A minibinder against a pyridoxamine 5'-phosphate oxidase family protein

The surface that the binder covers is made largely of loops. One stretch, rich in hydrophobic residues and glycine, offers its backbone to a binder strand. Beside it lies a loop bearing aspartates, and farther along are a tryptophan and an arginine. The target is a pyridoxamine 5'-phosphate oxidase family protein from a Dehalococcoidia bacterium, and the binder has 83 residues.

Target sequence: MESNSQRDRPHMPEGYGVGDPQYGFEPVEWTWVVEQMSEARSYWIATNRADGPPHVVPVWGLWLNDQFHFFSDPDSLKDRNIRRDPRTVVHLESGDHVVILEGQMLFHRATAEIVSAYESKYGISFGGELEEVYTLEMSKVIAWTESDFPKTATRWQF

Starting binder: MSESERIIEEALEFVRRPGYAVRRFPLPGNRIIQVIRNDDGTATLILLRVRGDEERPIITATVPASDERQVAEVLRAHINFGR

The predicted pose of the binder on its target:
Amino acid sequence: MESNSQRDRPHMPEGYGVGDPQYGFEPVEWTWVVEQMSEARSYWIATNRADGPPHVVPVWGLWLNDQFHFFSDPDSLKDRNIRRDPRTVVHLESGDHVVILEGQMLFHRATAEIVSAYESKYGISFGGELEEVYTLEMSKVIAWTESDFPKTATRWQF
Amino acid sequence: MSESERIIEEALEFVRRPGYAVRRFPLPGNRIIQVIRNDDGTATLILLRVRGDEERPIITATVPASDERQVAEVLRAHINFGR
């Protein structure tokens, strides 16, 4: 994933210090993004309602092979929203250790690897109803640590 | 108190008691959370889908009943699954 991306600075208004030589640039490493995404147990997902307002809910999810995966209830609003418009944002709960993923959800048959890793992560068993999974095809990732925002604000574009 | 918070609190009170028992919590969208208090000190937390006359498990977890953080985590995920 990292080898197929361009890392740079996110766009911010002047005064936040991003791009200011006095603070420098100490980017967040991709390995840190992997750690944060792997350690989290709940994630926020934003989907697009038909009438415009966002729909934002917490989900369980799996970080595997540099991709985010989650299982959706086919009867849920988020699932209807994604089926109409696959553009989504997924982000961590924290405002201090920030990772924001932007992209489009791909709906596909879950592999045994994804199912097994998800079941292991949460200590659950699927009943056989859920055979498909969403995988986020990321176009952009933004990450930073709030304690060192001017130096750490980092963007990957894919 | 939200309905989700009520369900979680009632389920936690239920699993604290001794002995085998089963309790069910209806959810919107033809879903049920079934909580089984097992004799071995575990709780089984099942998210069920109702289709006509059938109830089918979507997700099942068995966790120590004494691990109330984990019990609550699973219940929150079951509730949120349909949102």

All structures and outcomes here come from computation, and none has been measured. Each step applies its swaps to the running best, initially the starting binder, and is compared with it. Swapped residues always belong to the binder, and the partners they touch to the target.

The first step combines Ala61Leu and Phe81Tyr. Ala61, on the binder's fourth strand, rests against Ile124. Phe81, on its second helix, lies against Ser72, Asp73 and Leu130 and makes a backbone hydrogen bond with Lys78. Predicted affinity falls sharply, and no reliable binding arrangement emerges. Both swaps add bulk, so crowding is a possible cause.

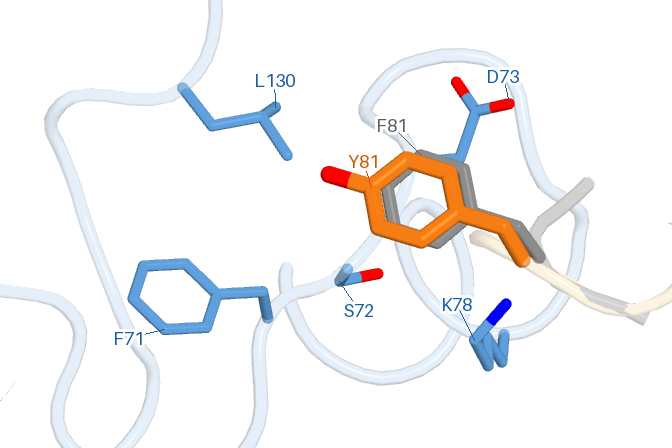
Phe81Tyr overlaid on the earlier pose near target Phe71, Ser72, Asp73, Lys78 and Leu130, with the old side chain gray, the new one orange and target residues blue. Here and below, any dashes link polar atoms that lie close in one sampled model; the description keeps to bonds found in a majority of the models.

Next come Arg49Lys, Glu73Tyr and Phe81His. Arg49, on the third strand, forms salt bridges with Asp73, Asp75 and Glu129, while the binder's Glu73, on the second helix, pairs with Arg41 and leans on Trp60. The variant underperforms badly in silico and cannot be placed with confidence. It alters two charged sites and Phe81 together, and any of these could be responsible.

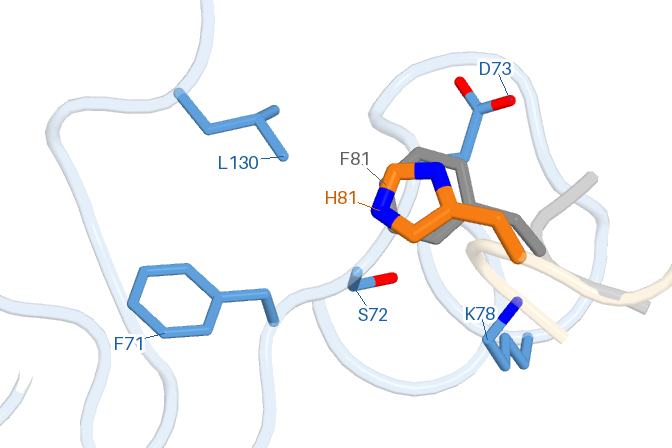
Phe81His superposed on the earlier pose, with target Phe71, Ser72, Asp73, Lys78 and Leu130.

Arg49Lys then appears with Arg51Tyr, which replaces a nearby arginine paired with Asp75. The modelled interface deteriorates. Lys49 retains only Asp75, and Tyr51 hydrogen-bonds to Glu129. A lysine's compact amino group probably cannot span this acidic cluster as arginine's broad guanidinium does, and the tyrosine also removes a positive charge.

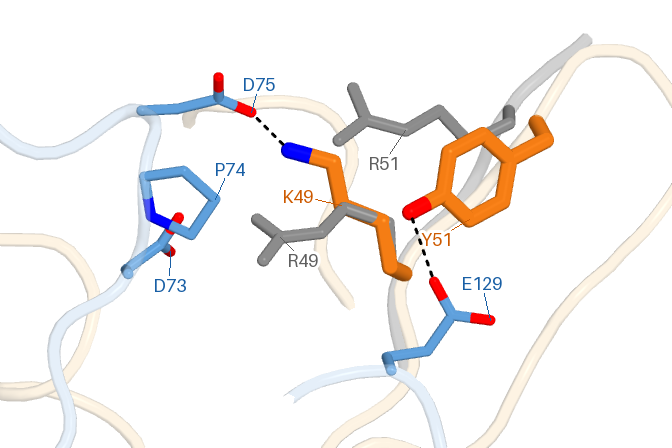
Arg49Lys and Arg51Tyr beside target Asp73, Pro74, Asp75 and Glu129.

The fourth step makes Arg31Leu, Arg49Leu and Phe81Leu. Arg31, on the second strand, only grazes Asp73, whereas the other two hold the acidic cluster and the patch around Leu130. Predicted affinity drops steeply, with no dependable pose. Leucine offers neither charge for the carboxylates nor a flat ring for packing, which may explain the loss.

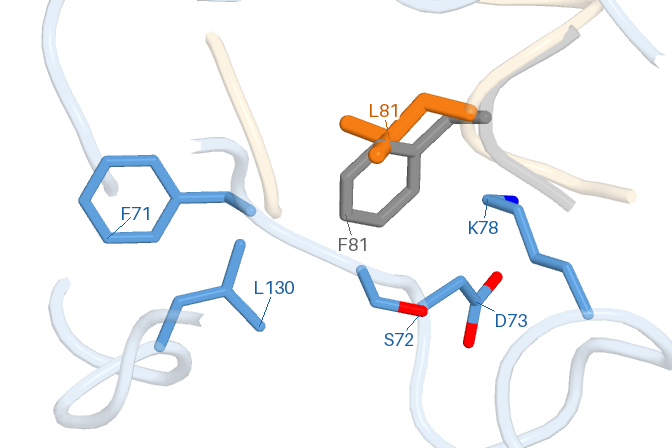
Phe81Leu laid over the earlier pose, among target Phe71, Ser72, Asp73, Lys78 and Leu130.

Pro57Leu and Ala61Leu both alter the fourth strand, where Pro57 brushes Gly127 and Ala61 meets Ile124. In silico the pair underperforms by a wide margin, and its placement is uncertain. Leu61 has now featured in two such results, hinting at limited room beside Ile124.

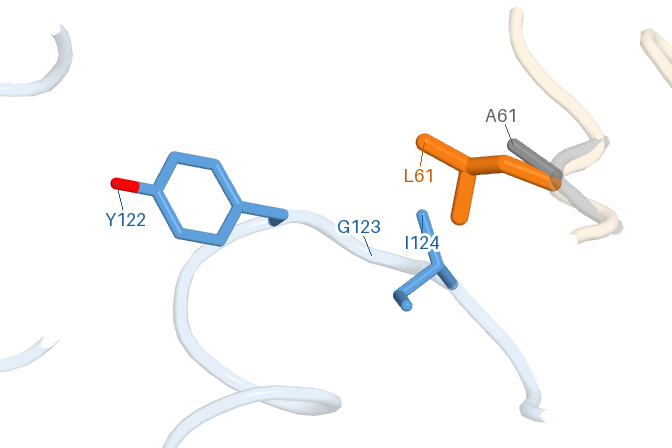
Ala61Leu set onto the earlier pose, next to target Tyr122, Gly123 and Ile124.

The sixth step pairs Ile59Phe with Arg83Lys. Ile59, on the same strand, sits against Ile124 and Phe126, and the terminal Arg83 has backbone hydrogen bonds with Ser76 and Lys78. Predicted affinity falls. Phe59 keeps both partners and reaches Leu130, but Lys83 loses the bond to Ser76. Either that loss outweighs the added packing or the ring fits less well.

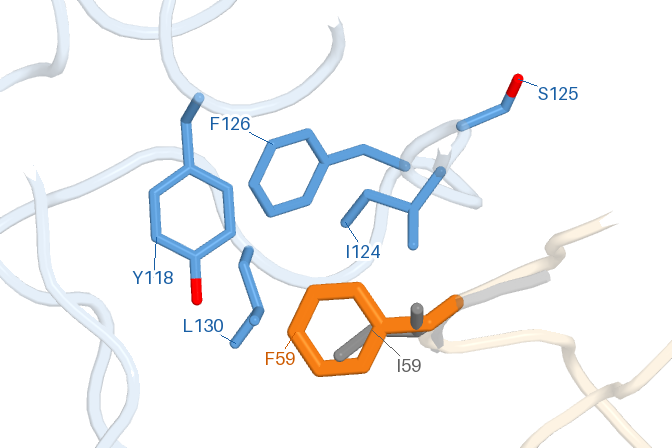
Ile59Phe with target Tyr118, Ile124, Ser125, Phe126 and Leu130.

Arg49Asn and Phe81Met revisit the arginine at the acidic cluster and the ring against Leu130. The modelled interface deteriorates severely, leaving no trustworthy arrangement. Asparagine is short and neutral, and flexible methionine may be a poor substitute for a rigid ring.

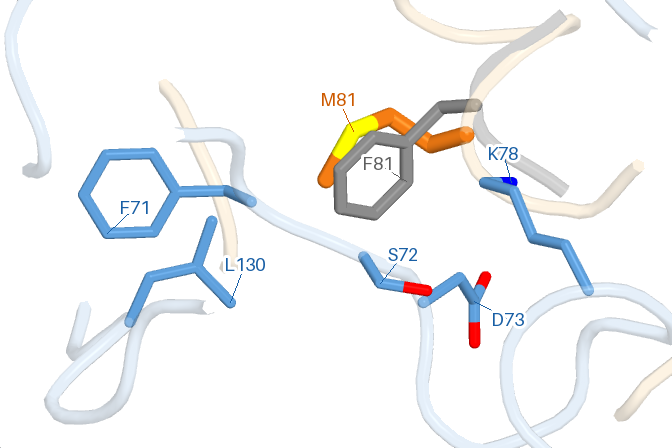
Phe81Met near target Phe71, Ser72, Asp73, Lys78 and Leu130.

Glu73Leu, at the binder's contact with Arg41 and Trp60, is tried with Phe81Tyr, at its contact with Ser72 and Leu130. This variant underperforms heavily in silico and finds no convincing pose. Leucine cannot form the salt bridge, and the tyrosine hydroxyl may be hard to accommodate.

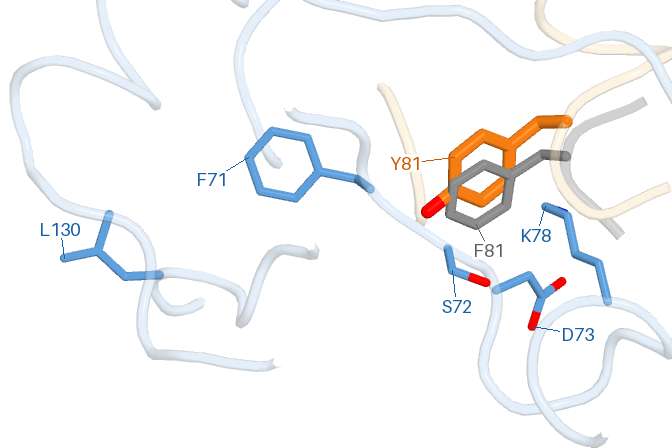
Phe81Tyr among target Phe71, Ser72, Asp73, Lys78 and Leu130.

The ninth step brings Arg51Lys and Ala77Gly. Arg51 pairs with Asp75, and Ala77, on the second helix, lies against Trp60. Predicted affinity rises, and both swaps enter the running best. Lys51 has no persistent partner and Gly77 hardly reaches Trp60, so these contacts do not explain the gain. In this design the binder's Arg31 forms a salt bridge with Asp73, its Phe81 also meets Phe71, and its Arg83 lies on Val57, which suggests a small shift in seating.

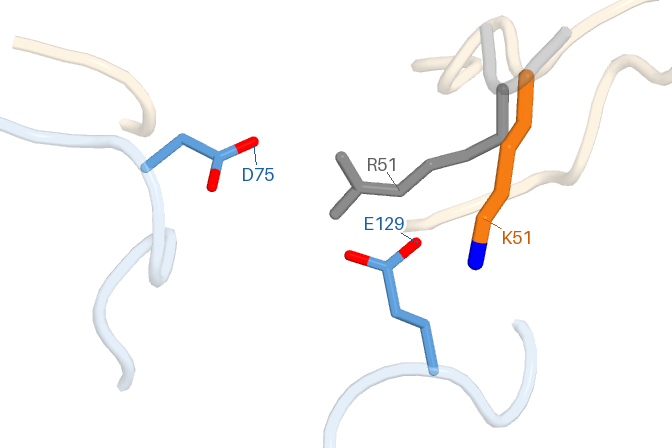
Arg51Lys with target Asp75 and Glu129.

Ile58Val and Ile59Leu follow. Ile58 bonds backbone to backbone with Gly127 and lies on Leu130, and Ile59 covers Ile124 and Phe126. The modelled interface deteriorates greatly. Val58 keeps its partners, but Leu59 loses Ile124. Elsewhere in the binder, Arg49 lets go of Asp73 and Arg31 picks up Asp75. Side-chain shape on this strand seems to matter, perhaps by setting the position of the neighbouring charges.

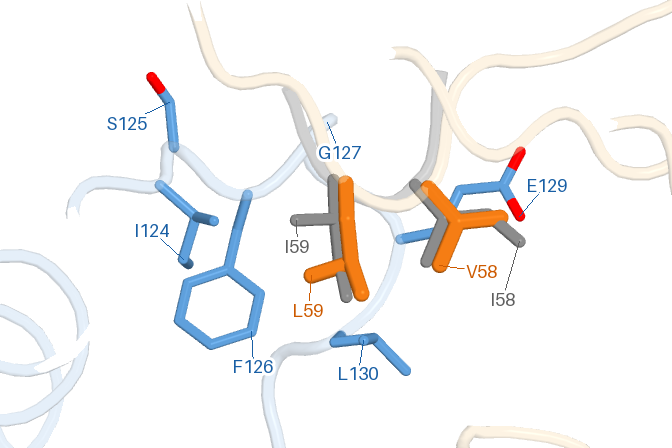
Ile58Val and Ile59Leu along target Ile124, Ser125, Phe126, Gly127, Glu129 and Leu130.

Ala61Val changes the small residue against Ile124, and Arg83Glu changes the terminus that touches Val57 and Lys78. A large fall in predicted affinity follows, without a credible pose. Valine may crowd its site, as suspected for leucine, though the charge reversal could equally be responsible.

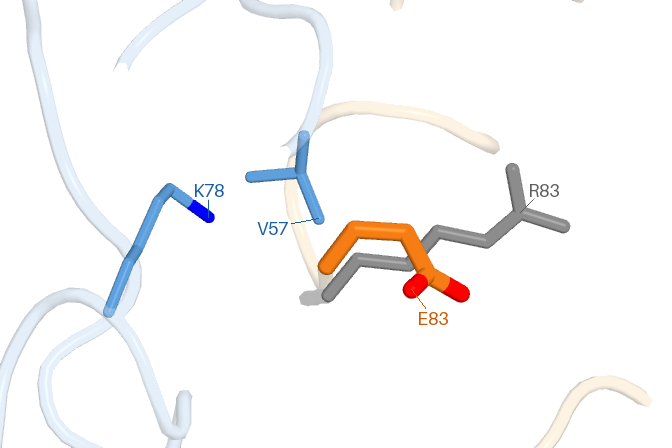
Arg83Glu beside target Val57 and Lys78.

The twelfth step joins Arg49Trp and Glu73Leu, replacing the binder's partners for the acidic cluster and for Arg41. The design underperforms drastically in silico, and where it would sit is unclear. Hydrophobic side chains presumably leave the target's charges uncompensated at both sites.

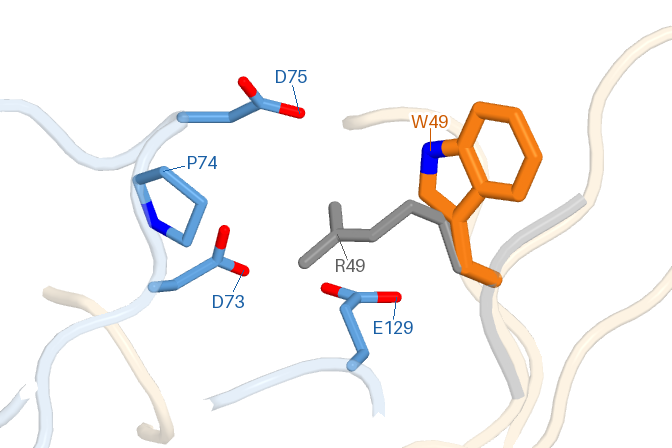
Arg49Trp overlaid on the earlier pose, with target Asp73, Pro74, Asp75 and Glu129.

Arg31Tyr and Ile59Arg act on the salt bridge to Asp73 and the packing against Ile124 and Phe126. Predicted affinity falls a long way. Tyr31 lies on Asp73 and hydrogen-bonds to it, while Arg59 keeps Ile124 but exchanges Phe126 for Trp60. The binder's Arg49 also loses its bridge to Glu129, its Ile58 leaves Leu130, and its Phe81 leaves Phe71. A charge in a hydrophobic site may be unsettling the wider interface.

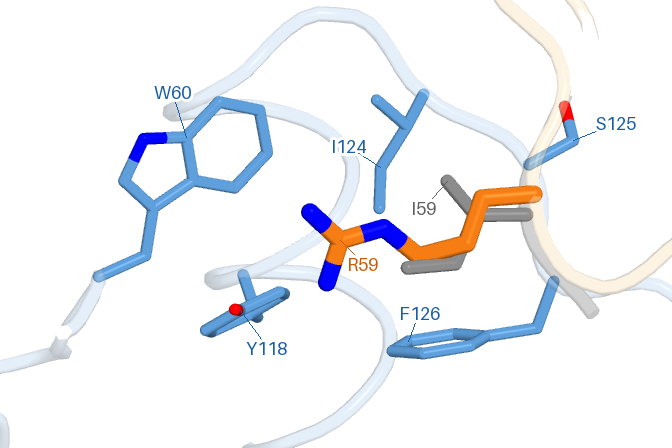
Ile59Arg among target Trp60, Tyr118, Ile124, Ser125 and Phe126.

The next step combines Arg31Asp, Arg49Asn and Ile59Leu, changing both arginines that pair with Asp73 and the isoleucine on Phe126. The modelled interface deteriorates sharply and no pose is well supported. Positive charge is withdrawn from the acidic cluster and a negative one added, so repulsion is a likely contributor.

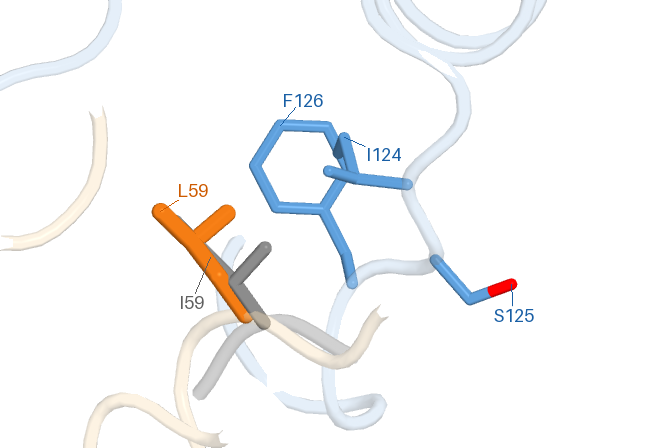
Ile59Leu next to target Ile124, Ser125 and Phe126.

Gln70Arg and Ala72Val both lie on the second helix, where Gln70 skims Tyr122 and Ala72 has no lasting partner. The variant outperforms the running best in silico and replaces it. Arg70 hydrogen-bonds to the backbone of Tyr122, despite coming near the like charge of Arg41, and Val72 remains without a steady contact. The new bond is a plausible reason, although an indirect effect of the valine cannot be excluded.

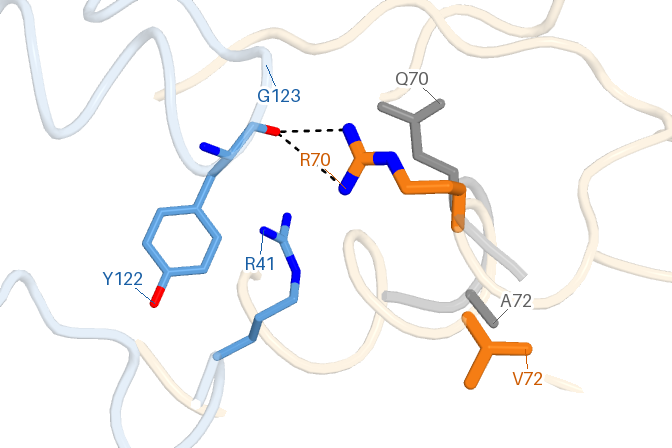
Gln70Arg and Ala72Val, shown with target Arg41, Tyr122 and Gly123.

Arg31Tyr and Arg49Lys again change the arginines that share Asp73. Predicted affinity falls markedly. Tyr31 packs and hydrogen-bonds there, and Lys49, as before, holds only Asp75. The binder's Arg56 and Ile58 gain contact with Glu129, but its Phe81 loses Phe71 and its Arg83 loses Val57. Asp73 is left without either salt bridge, which the new contacts apparently cannot offset.

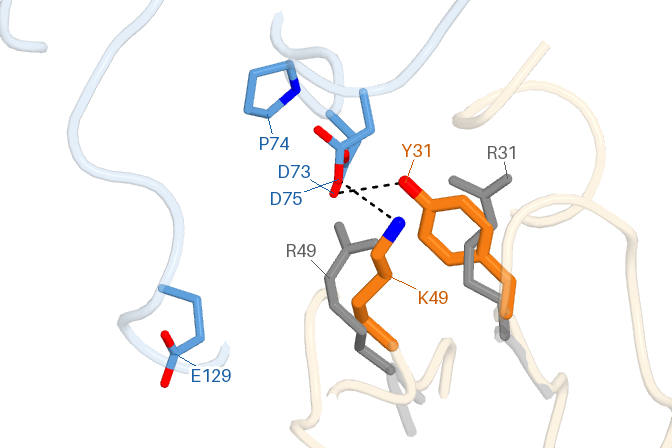
Arg49Lys and Arg31Tyr facing target Asp73, Pro74, Asp75 and Glu129.

Arg31Asn and Pro57Ala alter the bridge to Asp73 and the light touch on Gly127. Predicted affinity is essentially unchanged, and the running best stays. Asn31 hydrogen-bonds to Asp73 and Ala57 still brushes Gly127, though the binder's Arg49 parts from Glu129 and its Phe81 from Phe71. The charge at position 31 thus appears dispensable in this setting.

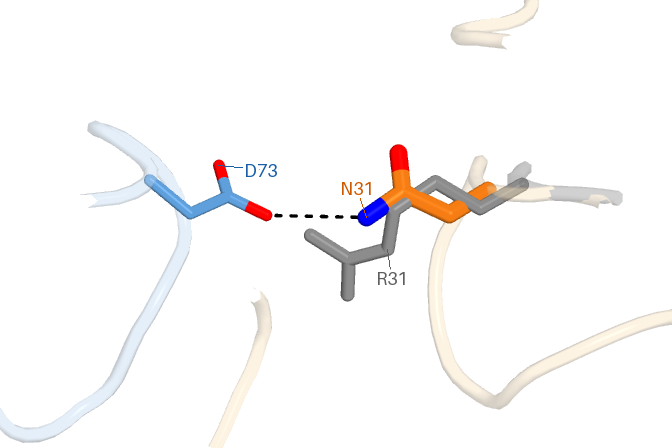
Arg31Asn with target Asp73.

The eighteenth step makes Ser4Asp, Lys51Arg and Thr60Ile. Ser4, on the first helix, and Lys51 have no regular partners, while Thr60 bonds backbone to backbone with Ser125. The modelled interface improves, and all three swaps are kept. Arg51 regains Asp75, Ile60 preserves the backbone bond, and Asp4 makes no steady contact. The restored bridge may help, as may isoleucine's preference for strands, but neither is tested alone.

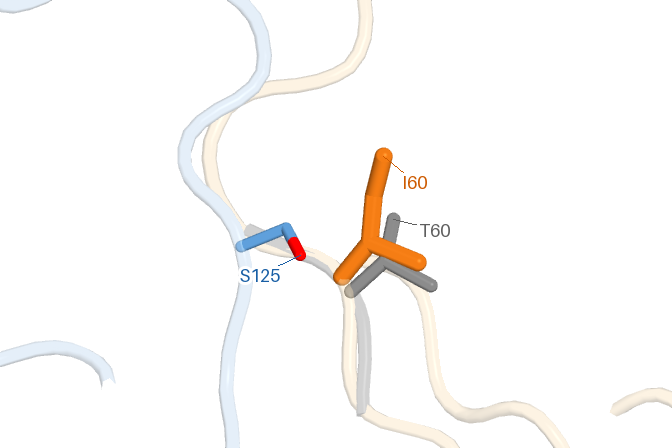
Thr60Ile beside target Ser125.

This design is the overall best, far outperforming the start in silico with a confidently predicted interface. It carries Ser4Asp, Thr60Ile, Gln70Arg, Ala72Val and Ala77Gly, with position 51 back to arginine.

Final binder: MSEDERIIEEALEFVRRPGYAVRRFPLPGNRIIQVIRNDDGTATLILLRVRGDEERPIIIATVPASDERRVVEVLRGHINFGR

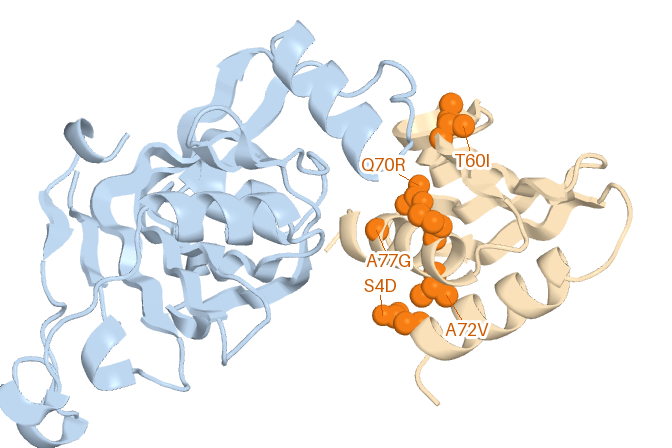
The final complex, with the target pale blue, the binder pale orange and side chains that differ from the start as orange spheres.

Because swaps always come in groups, the preferences at single positions are inferences. The predictions favor a binder strand whose positions 58 and 60 pair with the backbone of target Gly127 and Ser125, with isoleucines at 58 and 59 covering Leu130, Ile124 and Phe126, and a small alanine at 61. They favor arginine at binder position 49 for the target's Asp73, Asp75 and Glu129, supported by the more replaceable arginines at 31 and 51. On the binder's second helix they favor Phe81 against the target's Phe71 and Leu130, Glu73 opposite Arg41, and Arg70 reaching the backbone of Tyr122, with the binder's Arg83 beyond them at Lys78. The changes they suggest avoiding are any replacement of Arg49 or Phe81, even a conservative one, extra bulk at 61, altered shape or charge at 59, and loss of the binder's acid at 73.